What is the starting design, and how does it sit on its target? The target is a Transposase IS200-like domain-containing protein from Pseudomonadota, possibly one domain of a longer chain. The binder is an 85-residue helical minibinder. Structures and outcomes alike are computed here, not measured in a lab.

Target sequence: MFFFTVVLENRSSRLLVDQIDRFRSCYRDTRERHPFETIAICILPDHLHVIWALPENDGNYPIRWSMIKSGFSRGLKPHTQSSSVSAKREKGIWQRRYWEHAIRNQADLERHIDYIHFNPVKHGLVSRVSDWPHSSFHRYVERGWLAADWGGDVKKMSGSFGE

Starting design: MAAEEALRAFREAVRLAREKSGRKRGYRSIRREVDRRGELTESDLWLFKYFLRRNAPPSDREIRRALRRLERALREYERERRRRR

The two are predicted to dock like this:
Amino acid sequence: MFFFTVVLENRSSRLLVDQIDRFRSCYRDTRERHPFETIAICILPDHLHVIWALPENDGNYPIRWSMIKSGFSRGLKPHTQSSSVSAKREKGIWQRRYWEHAIRNQADLERHIDYIHFNPVKHGLVSRVSDWPHSSFHRYVERGWLAADWGGDVKKMSGSFGE
Amino acid sequence: MAAEEALRAFREAVRLAREKSGRKRGYRSIRREVDRRGELTESDLWLFKYFLRRNAPPSDREIRRALRRLERALREYERERRRRR
């Protein structure tokens, strides 16, 4: 399993939320062509966090991110005007690099799941985890895995998460 | 055979956890995903333990015993798989 943080170039943007249906479509289309399982996800206005479980025989996550980024960017108007932007459609929208972390053990997985779900509160976007709609938290609650009033343990979320 | 033993141990652990916790939907969902693939992975075990730590009595002796059996069976399956490569 891998944890990713993928970030927009414009850190003041709300583009991921304003275009959430486009993002979901590109994400789904990529998953259909290059299978992966979404363990946990949170989509914020200017970045996202996700844990993927990849097939044993196809761990190529760079191709998956390239397809998602390109698909998302293709229908949008980039802010930059250079010919290099035209050749690399994602340059004006996404940061070039993304954070990647191989999940190492049980405690590491739990810390990253909890970080993903707590992230909107951490950023001050909402006061309660349940108030952020673009999160796997609601699926965890529906499945009975977390309580609806779960608020995380902030002290146990220390570490680097690629923000 | 090691794969079958890992799946059997997983199904028994899920069954016991459902009975003792009352959280039937969540445990059914985990089992259904594994049954659909026909294979248990280390990721499935880690996600199952994530759920257990939040939803089962921490001192339940039968659940702890079932988890130890499951962990042993999965390690043996992974060892067997690596030798065949």

In the modelled complex, helix 3 of the binder makes most of the contacts. Its Trp46 covers the target's Met1, Ile103, Arg104, Asn105, Gln106 and Leu109. Its Tyr50 packs against the target's Glu110, Ile113 and Tyr140 and hydrogen-bonds to Asp114, while Arg53 and Arg54 form salt bridges with the target's acidic residues. Phe51 meets the target's Gly144 and Trp145. Helix 2 lies along the target's Arg143 and Trp145, and Arg81 and Arg85, near the binder's C-terminus, pair with the target's Glu56. This design is the first baseline.

Round 1: what happens with Ser29Leu/Phe51Leu, one mutation on helix 2 and one on helix 3?

Prediction: the pair scores below the baseline, which stays. Leu29 still packs on the target's Arg143, but Leu51 keeps only Trp145, where Phe51 also met Gly144. Arg54 loses its salt bridge with the target's Glu110. Leucine lacks phenylalanine's aromatic ring, which may matter beside a tryptophan, though the two mutations are not separated.

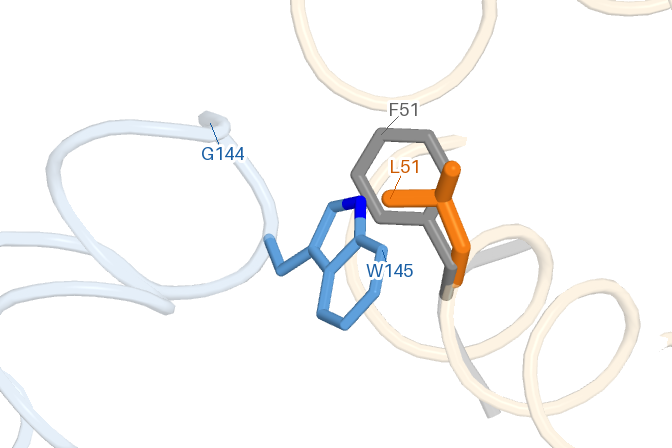
Close-up of Phe51Leu with the target's Gly144 and Trp145; the old side chain is gray, the new one orange and the target's residues blue. The close-ups each come from a single predicted structure, whose polar contacts are dashed; the text goes by what most predictions agree on, which may be fewer bonds.

Round 2: how does the design respond to Trp46Thr/Tyr50Ile/Arg81His, with two changes on helix 3 and one on helix 4?

Prediction: the triple is predicted to weaken binding, and the baseline stays. Trp46 gives up its broad packing, Tyr50 its hydrogen bond to the target's Asp114, and Arg81 its salt bridge with Glu56. The model no longer places the complex with confidence, so the new contacts can't be read. Losing so much aromatic surface at once is a likely cause, but no single mutation can be blamed.

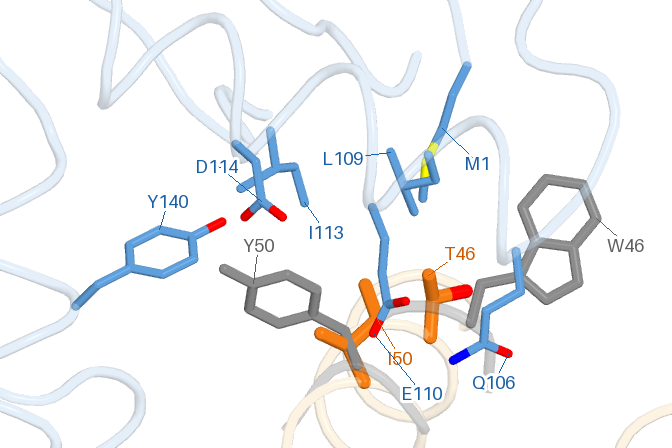
Close-up of Trp46Thr and Tyr50Ile with the target's Met1, Gln106, Leu109, Glu110, Ile113, Asp114 and Tyr140.

Round 3: can Arg54Val/Arg85Lys replace two arginines, one on helix 3 and one in the C-terminal tail?

Prediction: the pair is predicted to be tolerated, scoring level with the baseline, which stays. Arg54 bridges the target's Glu110 and Asp114; Val54 packs on Leu146 instead. Lys85 makes only slight contact with Glu56. Arg53 picks up a salt bridge with Asp114, which may make up for some of the lost charge pairing.

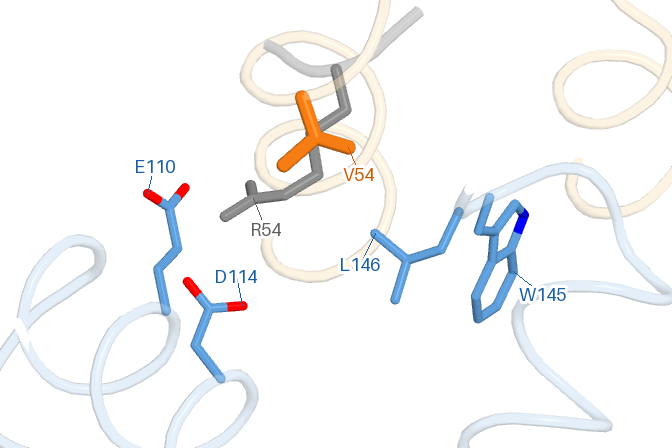
Close-up of Arg54Val with the target's Glu110, Asp114, Trp145 and Leu146.

Round 4: what does Leu45Met/Arg81Gln do, on helices 3 and 4?

Prediction: binding is predicted to be about unchanged, and the baseline stays. Leu45 hardly meets the target to begin with, and Met45 has no lasting contact. Gln81 is neutral, so the salt bridge from Arg81 to the target's Glu56 is gone. That bridge may contribute little, perhaps because Arg85 carries the same charge nearby.

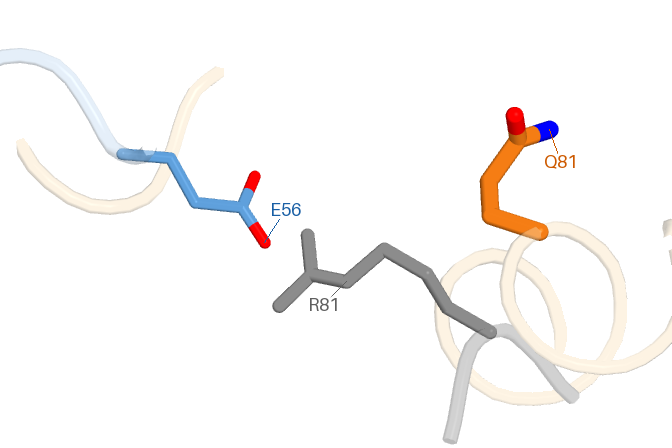
Close-up of Arg81Gln with the target's Glu56.

Round 5: what about Arg23Gln/Arg85Leu, in the loop before helix 2 and in the tail?

Prediction: this pair, too, scores level with the baseline, which stays. Arg23 hydrogen-bonds to the backbone of the target's Gly144, while Gln23 only grazes that residue. Leu85 cannot pair with Glu56 and finds no stable contact. Both lost interactions appear dispensable in this setting.

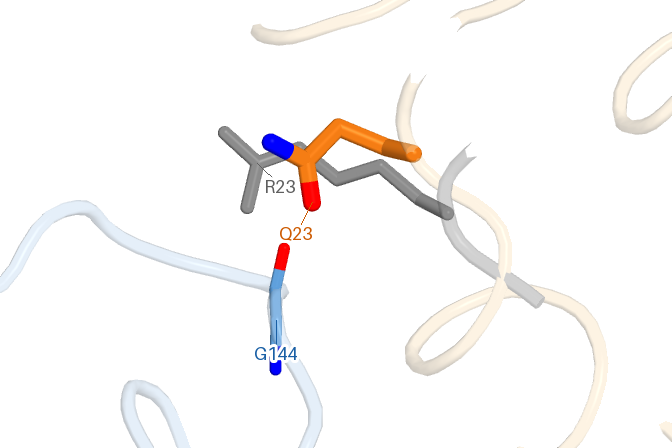
Close-up of Arg23Gln with the target's Gly144.

Round 6: what does Phe51Val do by itself, in the middle of helix 3?

Prediction: the mutation scores above the baseline and becomes part of it. Val51 still packs on the target's Trp145 but leaves Gly144, and two hydrogen bonds from Arg23 and Gly26 disappear. The contact list therefore shows losses and does not explain the gain. A smaller side chain may simply fit better here.

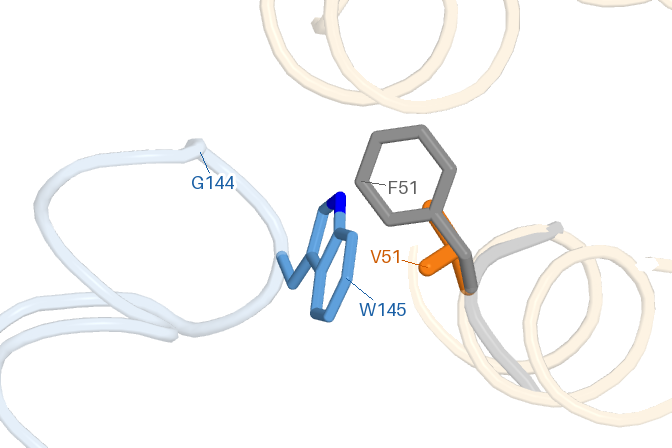
Close-up of Phe51Val with the target's Gly144 and Trp145.

Round 7: how does Arg25Glu/Arg82Pro fare, on helices 2 and 4?

Prediction: the pair is predicted to be tolerated, with no real change, and the baseline stays. Arg25 only skims the target's residues 141 to 144, and Glu25 touches Arg143 just as lightly. Pro82 loses the salt bridge that Arg82 makes with Glu56. Neither position seems to carry much of the predicted binding.

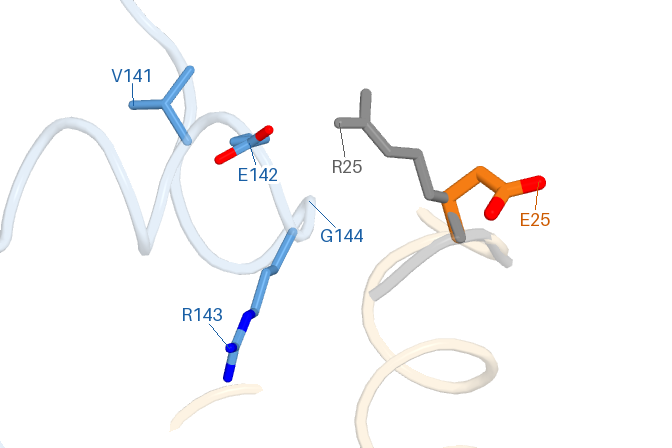
Close-up of Arg25Glu with the target's Val141, Glu142, Arg143 and Gly144.

Round 8: what follows from Ser29Ala/Tyr50Val/Arg54Asn, one change on helix 2 and two on helix 3?

Prediction: the triple is predicted to be severely damaging, and the baseline stays. Ser29 hydrogen-bonds to Trp145 and to the backbone of Arg143, Tyr50 packs widely and hydrogen-bonds to Asp114, and Arg54 bridges Glu110 and Asp114, all on the target. Each replacement removes polar groups or charge, and the model loses confidence in the pose. The mutations can't be told apart.

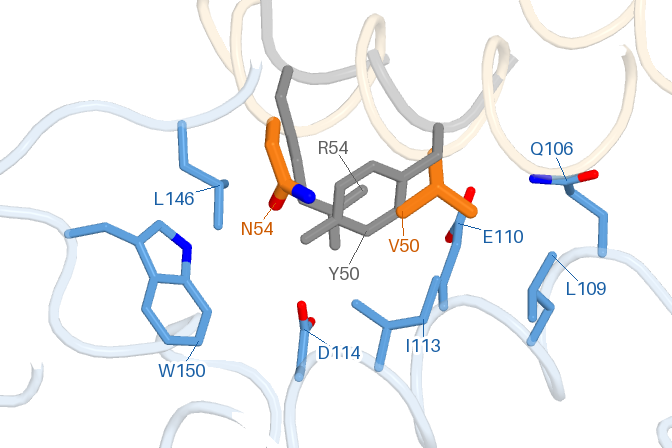
Close-up of Tyr50Val and Arg54Asn with the target's Gln106, Leu109, Glu110, Ile113, Asp114, Leu146 and Trp150.

Round 9: does Ile30Trp/Tyr50His/Arg54Gln suit the same stretch of helices 2 and 3?

Prediction: the triple scores far below the baseline, which stays. Ile30 packs on the target's Trp145, and Tyr50 and Arg54 hold the contacts described in round 8. Again no confident placement remains. His50 is smaller than tyrosine and Gln54 is uncharged, which may cost packing and charge pairing, but Trp30 could be at fault as well.

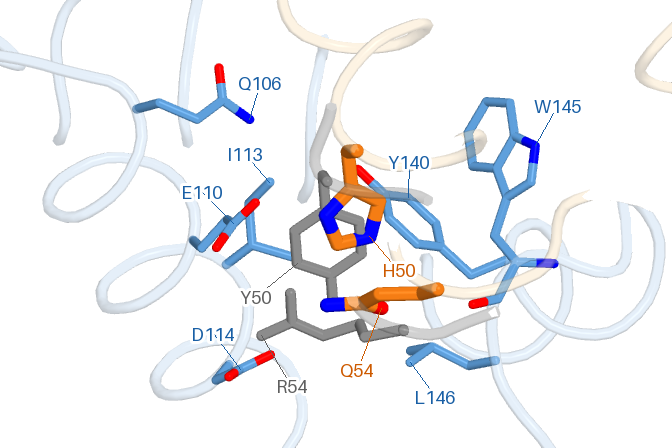
Close-up of Tyr50His and Arg54Gln with the target's Gln106, Glu110, Ile113, Asp114, Tyr140, Trp145 and Leu146.

Round 10: is a larger aromatic at position 50 any different, in Arg25Ile/Tyr50Trp?

Prediction: the pair is predicted to bind worse, and the baseline stays. Trp50 keeps the packing on Glu110, Ile113, Tyr140 and Leu146 and adds Trp145, yet the hydrogen bond to the target's Asp114 is gone. Arg54 also drops its bridge to Glu110. Packing alone may not replace tyrosine's polar contact, although Arg25Ile could contribute.

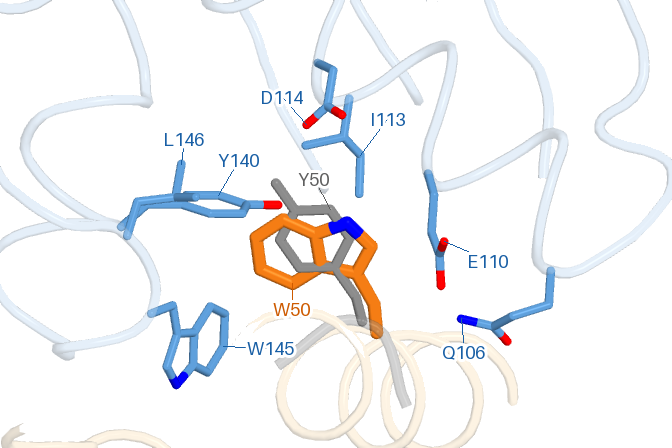
Close-up of Tyr50Trp with the target's Gln106, Glu110, Ile113, Asp114, Tyr140, Trp145 and Leu146.

Round 11: how does Lys49Arg/Val51Phe score, with both changes on helix 3?

Prediction: the pair is predicted to diminish binding, and the baseline stays. Arg49 keeps the positive charge and still packs on the target's Gln106. Phe51 regains Gly144 beside Trp145. More contacts do not bring a better score here, and the contacts don't say why; the result does agree with round 6, where valine is favored over phenylalanine.

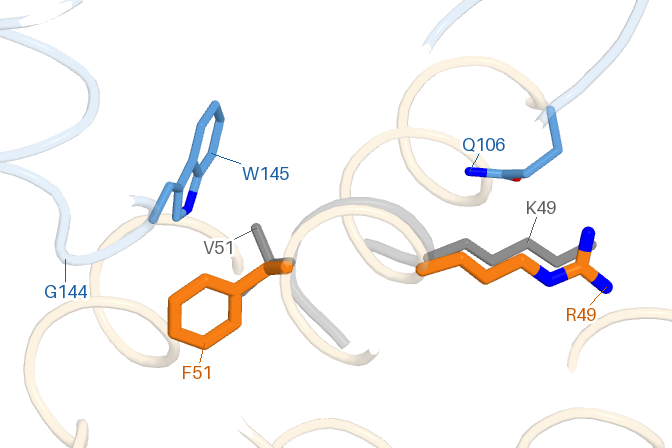
Close-up of Lys49Arg and Val51Phe with the target's Gln106, Gly144 and Trp145.

Round 12: what does Arg82Met do by itself on helix 4?

Prediction: the mutation scores level with the baseline, which stays. Arg82 forms a salt bridge with the target's Glu56; uncharged Met82 makes no lasting contact. Since nothing else changes, this bridge looks expendable, possibly because other arginines sit near Glu56.

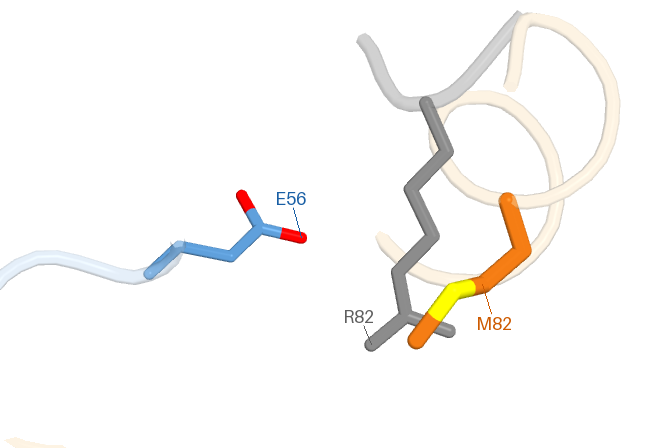
Close-up of Arg82Met with the target's Glu56.

Round 13: what comes of Glu19Arg/Ser43Pro/Val51Leu, spread over helices 1 and 3?

Prediction: the triple is predicted to be neutral, and the baseline stays. Residue 19 has no stable target contact before or after. Pro43 packs on the target's Met1, and Leu51 adds Tyr140 to Trp145. Against that, Arg54 loses Glu110 and Arg81 loses Glu56, so gains and losses may roughly cancel.

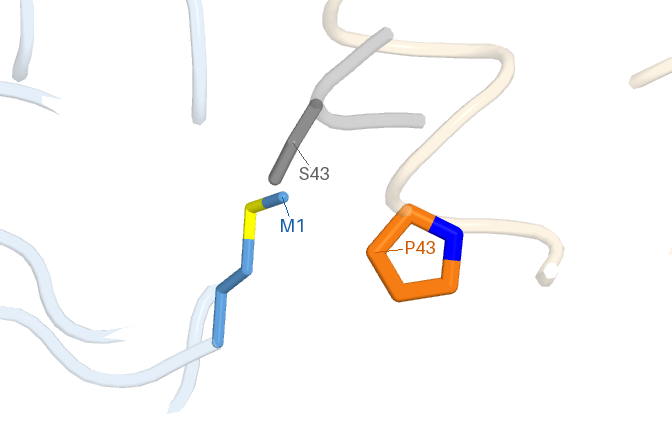
Close-up of Ser43Pro with the target's Met1, the old binder laid onto the new pose.

Round 14: what do two neighboring aromatics do on helix 2, in Ser29Tyr/Ile30Phe?

Prediction: the pair is predicted to strengthen binding and joins the baseline. Ser29's hydrogen bonds to the target's Arg143 backbone and Trp145 give way to Tyr29 packing on both residues. Phe30 stays on Trp145, as Ile30 did. Added aromatic surface beside a tryptophan is a plausible reason, though the share of each mutation is unknown.

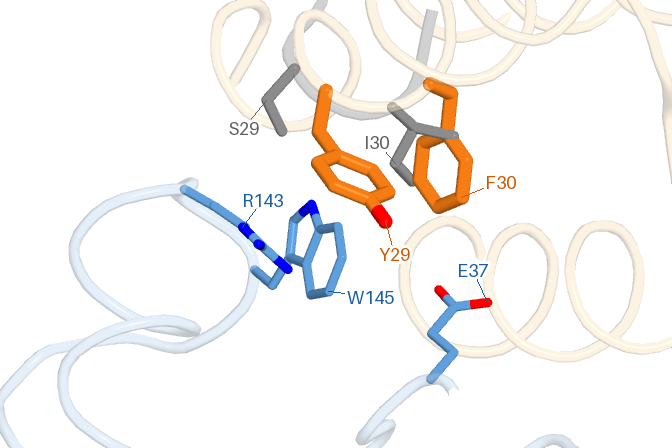
Close-up of Ser29Tyr and Ile30Phe with the target's Glu37, Arg143 and Trp145.

Round 15: how does Arg25Leu/Leu47Met/Val51Leu compare, across helices 2 and 3?

Prediction: the triple scores below the baseline, which stays. Met47 reaches Met1, Ile39 and Ile113 as well as Trp145, and Leu51 still packs on Trp145. However, Tyr50 loses its hydrogen bond to the target's Asp114, and Arg54 its bridge to Glu110. Those polar losses may outweigh the extra greasy contact.

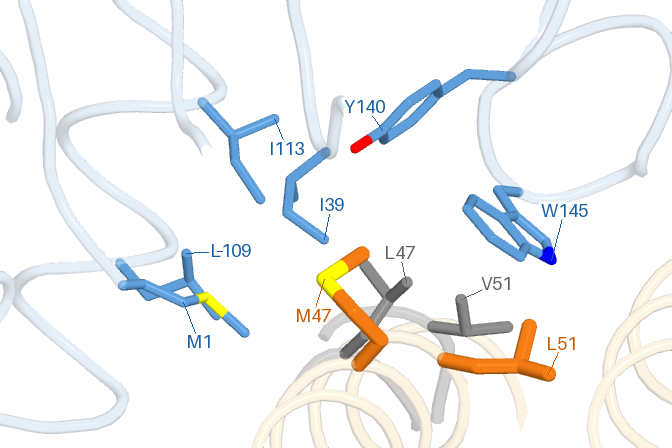
Close-up of Leu47Met and Val51Leu with the target's Met1, Ile39, Leu109, Ile113, Tyr140 and Trp145.

Round 16: does the charge at position 49 matter, as tested by Lys49Leu on helix 3?

Prediction: the mutation is predicted to be tolerated, with no clear change, and the baseline stays. Lys49 and Leu49 both pack on the target's Gln106. Arg85 loses its bridge to Glu56 along the way. The charge at 49 seems unnecessary, as it pairs with no acidic residue.

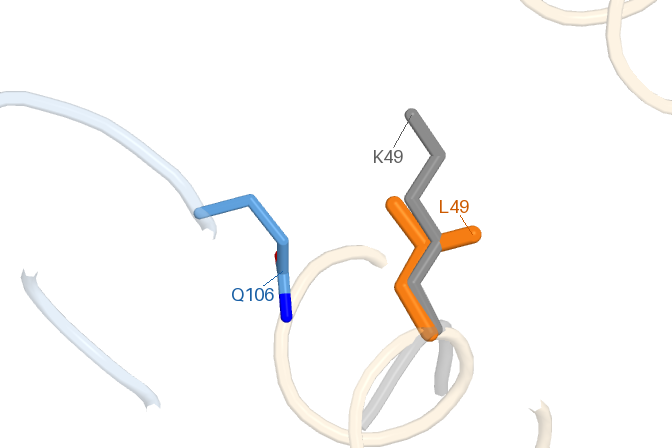
Close-up of Lys49Leu with the target's Gln106.

Round 17: what does Trp46Ser/Asn55Gln/Arg81Lys do, on helices 3 and 4?

Prediction: the triple is predicted to boost binding and enters the baseline. Ser46 gives up Trp46's wide packing but keeps the backbone hydrogen bond to the target's Gln106. Gln55 hydrogen-bonds to the backbone of Gly144, which Asn55 only brushes; its longer side chain may help. Lys81 has no stable contact in place of Arg81's bridge to Glu56. Which mutation brings the gain is not resolved.

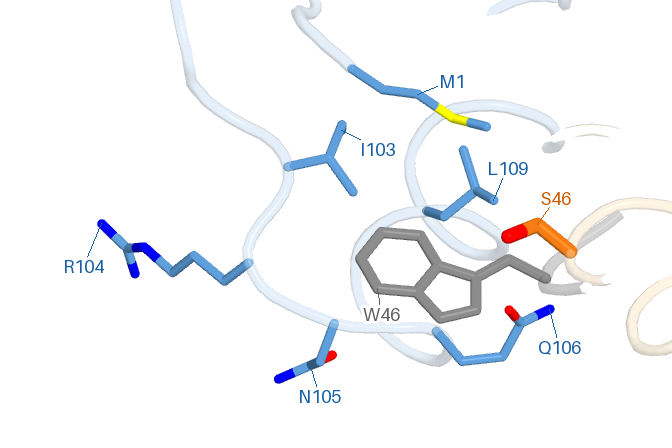
Close-up of Trp46Ser with the target's Met1, Ile103, Arg104, Asn105, Gln106 and Leu109.

Round 18: what happens with Ala3Arg/Lys49Leu, on helices 1 and 3?

Prediction: the pair is predicted to bind better and is carried forward. Position 3 touches nothing on the target before or after, and Leu49 packs on Gln106 as Lys49 did. Ser46 now hydrogen-bonds to Gln106, and Gln55 also reaches the backbone of Trp145. Lys49Leu is neutral in round 16, so its effect may depend on the newer baseline, or Ala3Arg may contribute; the contacts don't settle it.

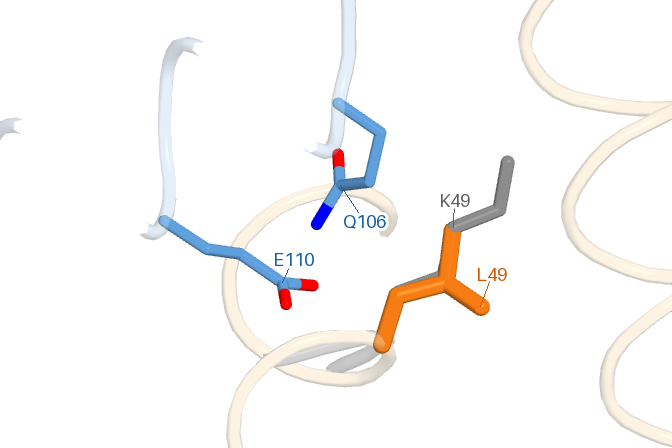
Close-up of Lys49Leu with the target's Gln106 and Glu110.

Which design comes out best? It is the baseline after round 18, carrying Ala3Arg, Ser29Tyr, Ile30Phe, Trp46Ser, Lys49Leu, Phe51Val, Asn55Gln and Arg81Lys. It scores far above the starting design, and its modelled interface is confident.

Final design: MAREEALRAFREAVRLAREKSGRKRGYRYFRREVDRRGELTESDLSLFLYVLRRQAPPSDREIRRALRRLERALREYEREKRRRR

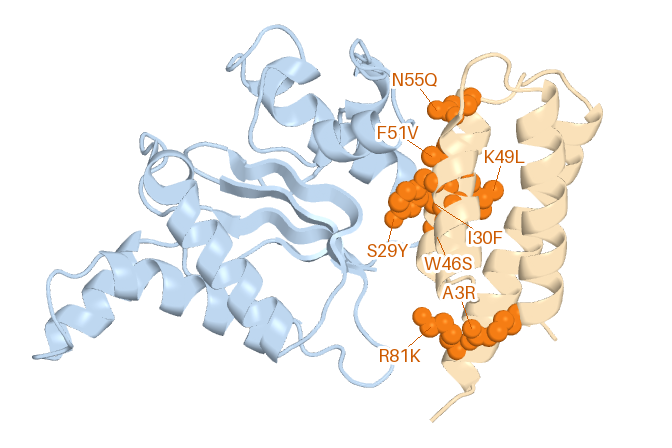
The whole final complex, with the target pale blue, the binder pale orange and the side chains that differ from the start shown as orange spheres.

What does this target want from a binder? The predictions favor keeping tyrosine at position 50, where it packs among the target's Glu110, Ile113 and Tyr140 and hydrogen-bonds to Asp114. Isoleucine, valine, histidine and tryptophan all score worse there, though always alongside other mutations. Arginine at 53 and 54 suits the acidic Glu110 and Asp114; position 53 is never tested, and valine at 54 is tolerated in one pair.

Around the target's Trp145, the predictions favor aromatics at 29 and 30, tested only as a pair, and a small valine at 51, which wins alone. Near Gln106, leucine at 49 is at least tolerated, and serine at 46 belongs to a winning triple, so a large tryptophan is not required. Glutamine at 55 is promising but not isolated.

What is best avoided? The predictions warn most against disturbing Tyr50, particularly together with Arg54, and against returning phenylalanine to 51. Greasy residues at 25 appear only in losing combinations, so they merit caution. Salt bridges to Glu56 from 81, 82 and 85 look like a poor place to invest, since several replacements there cost nothing in the predictions.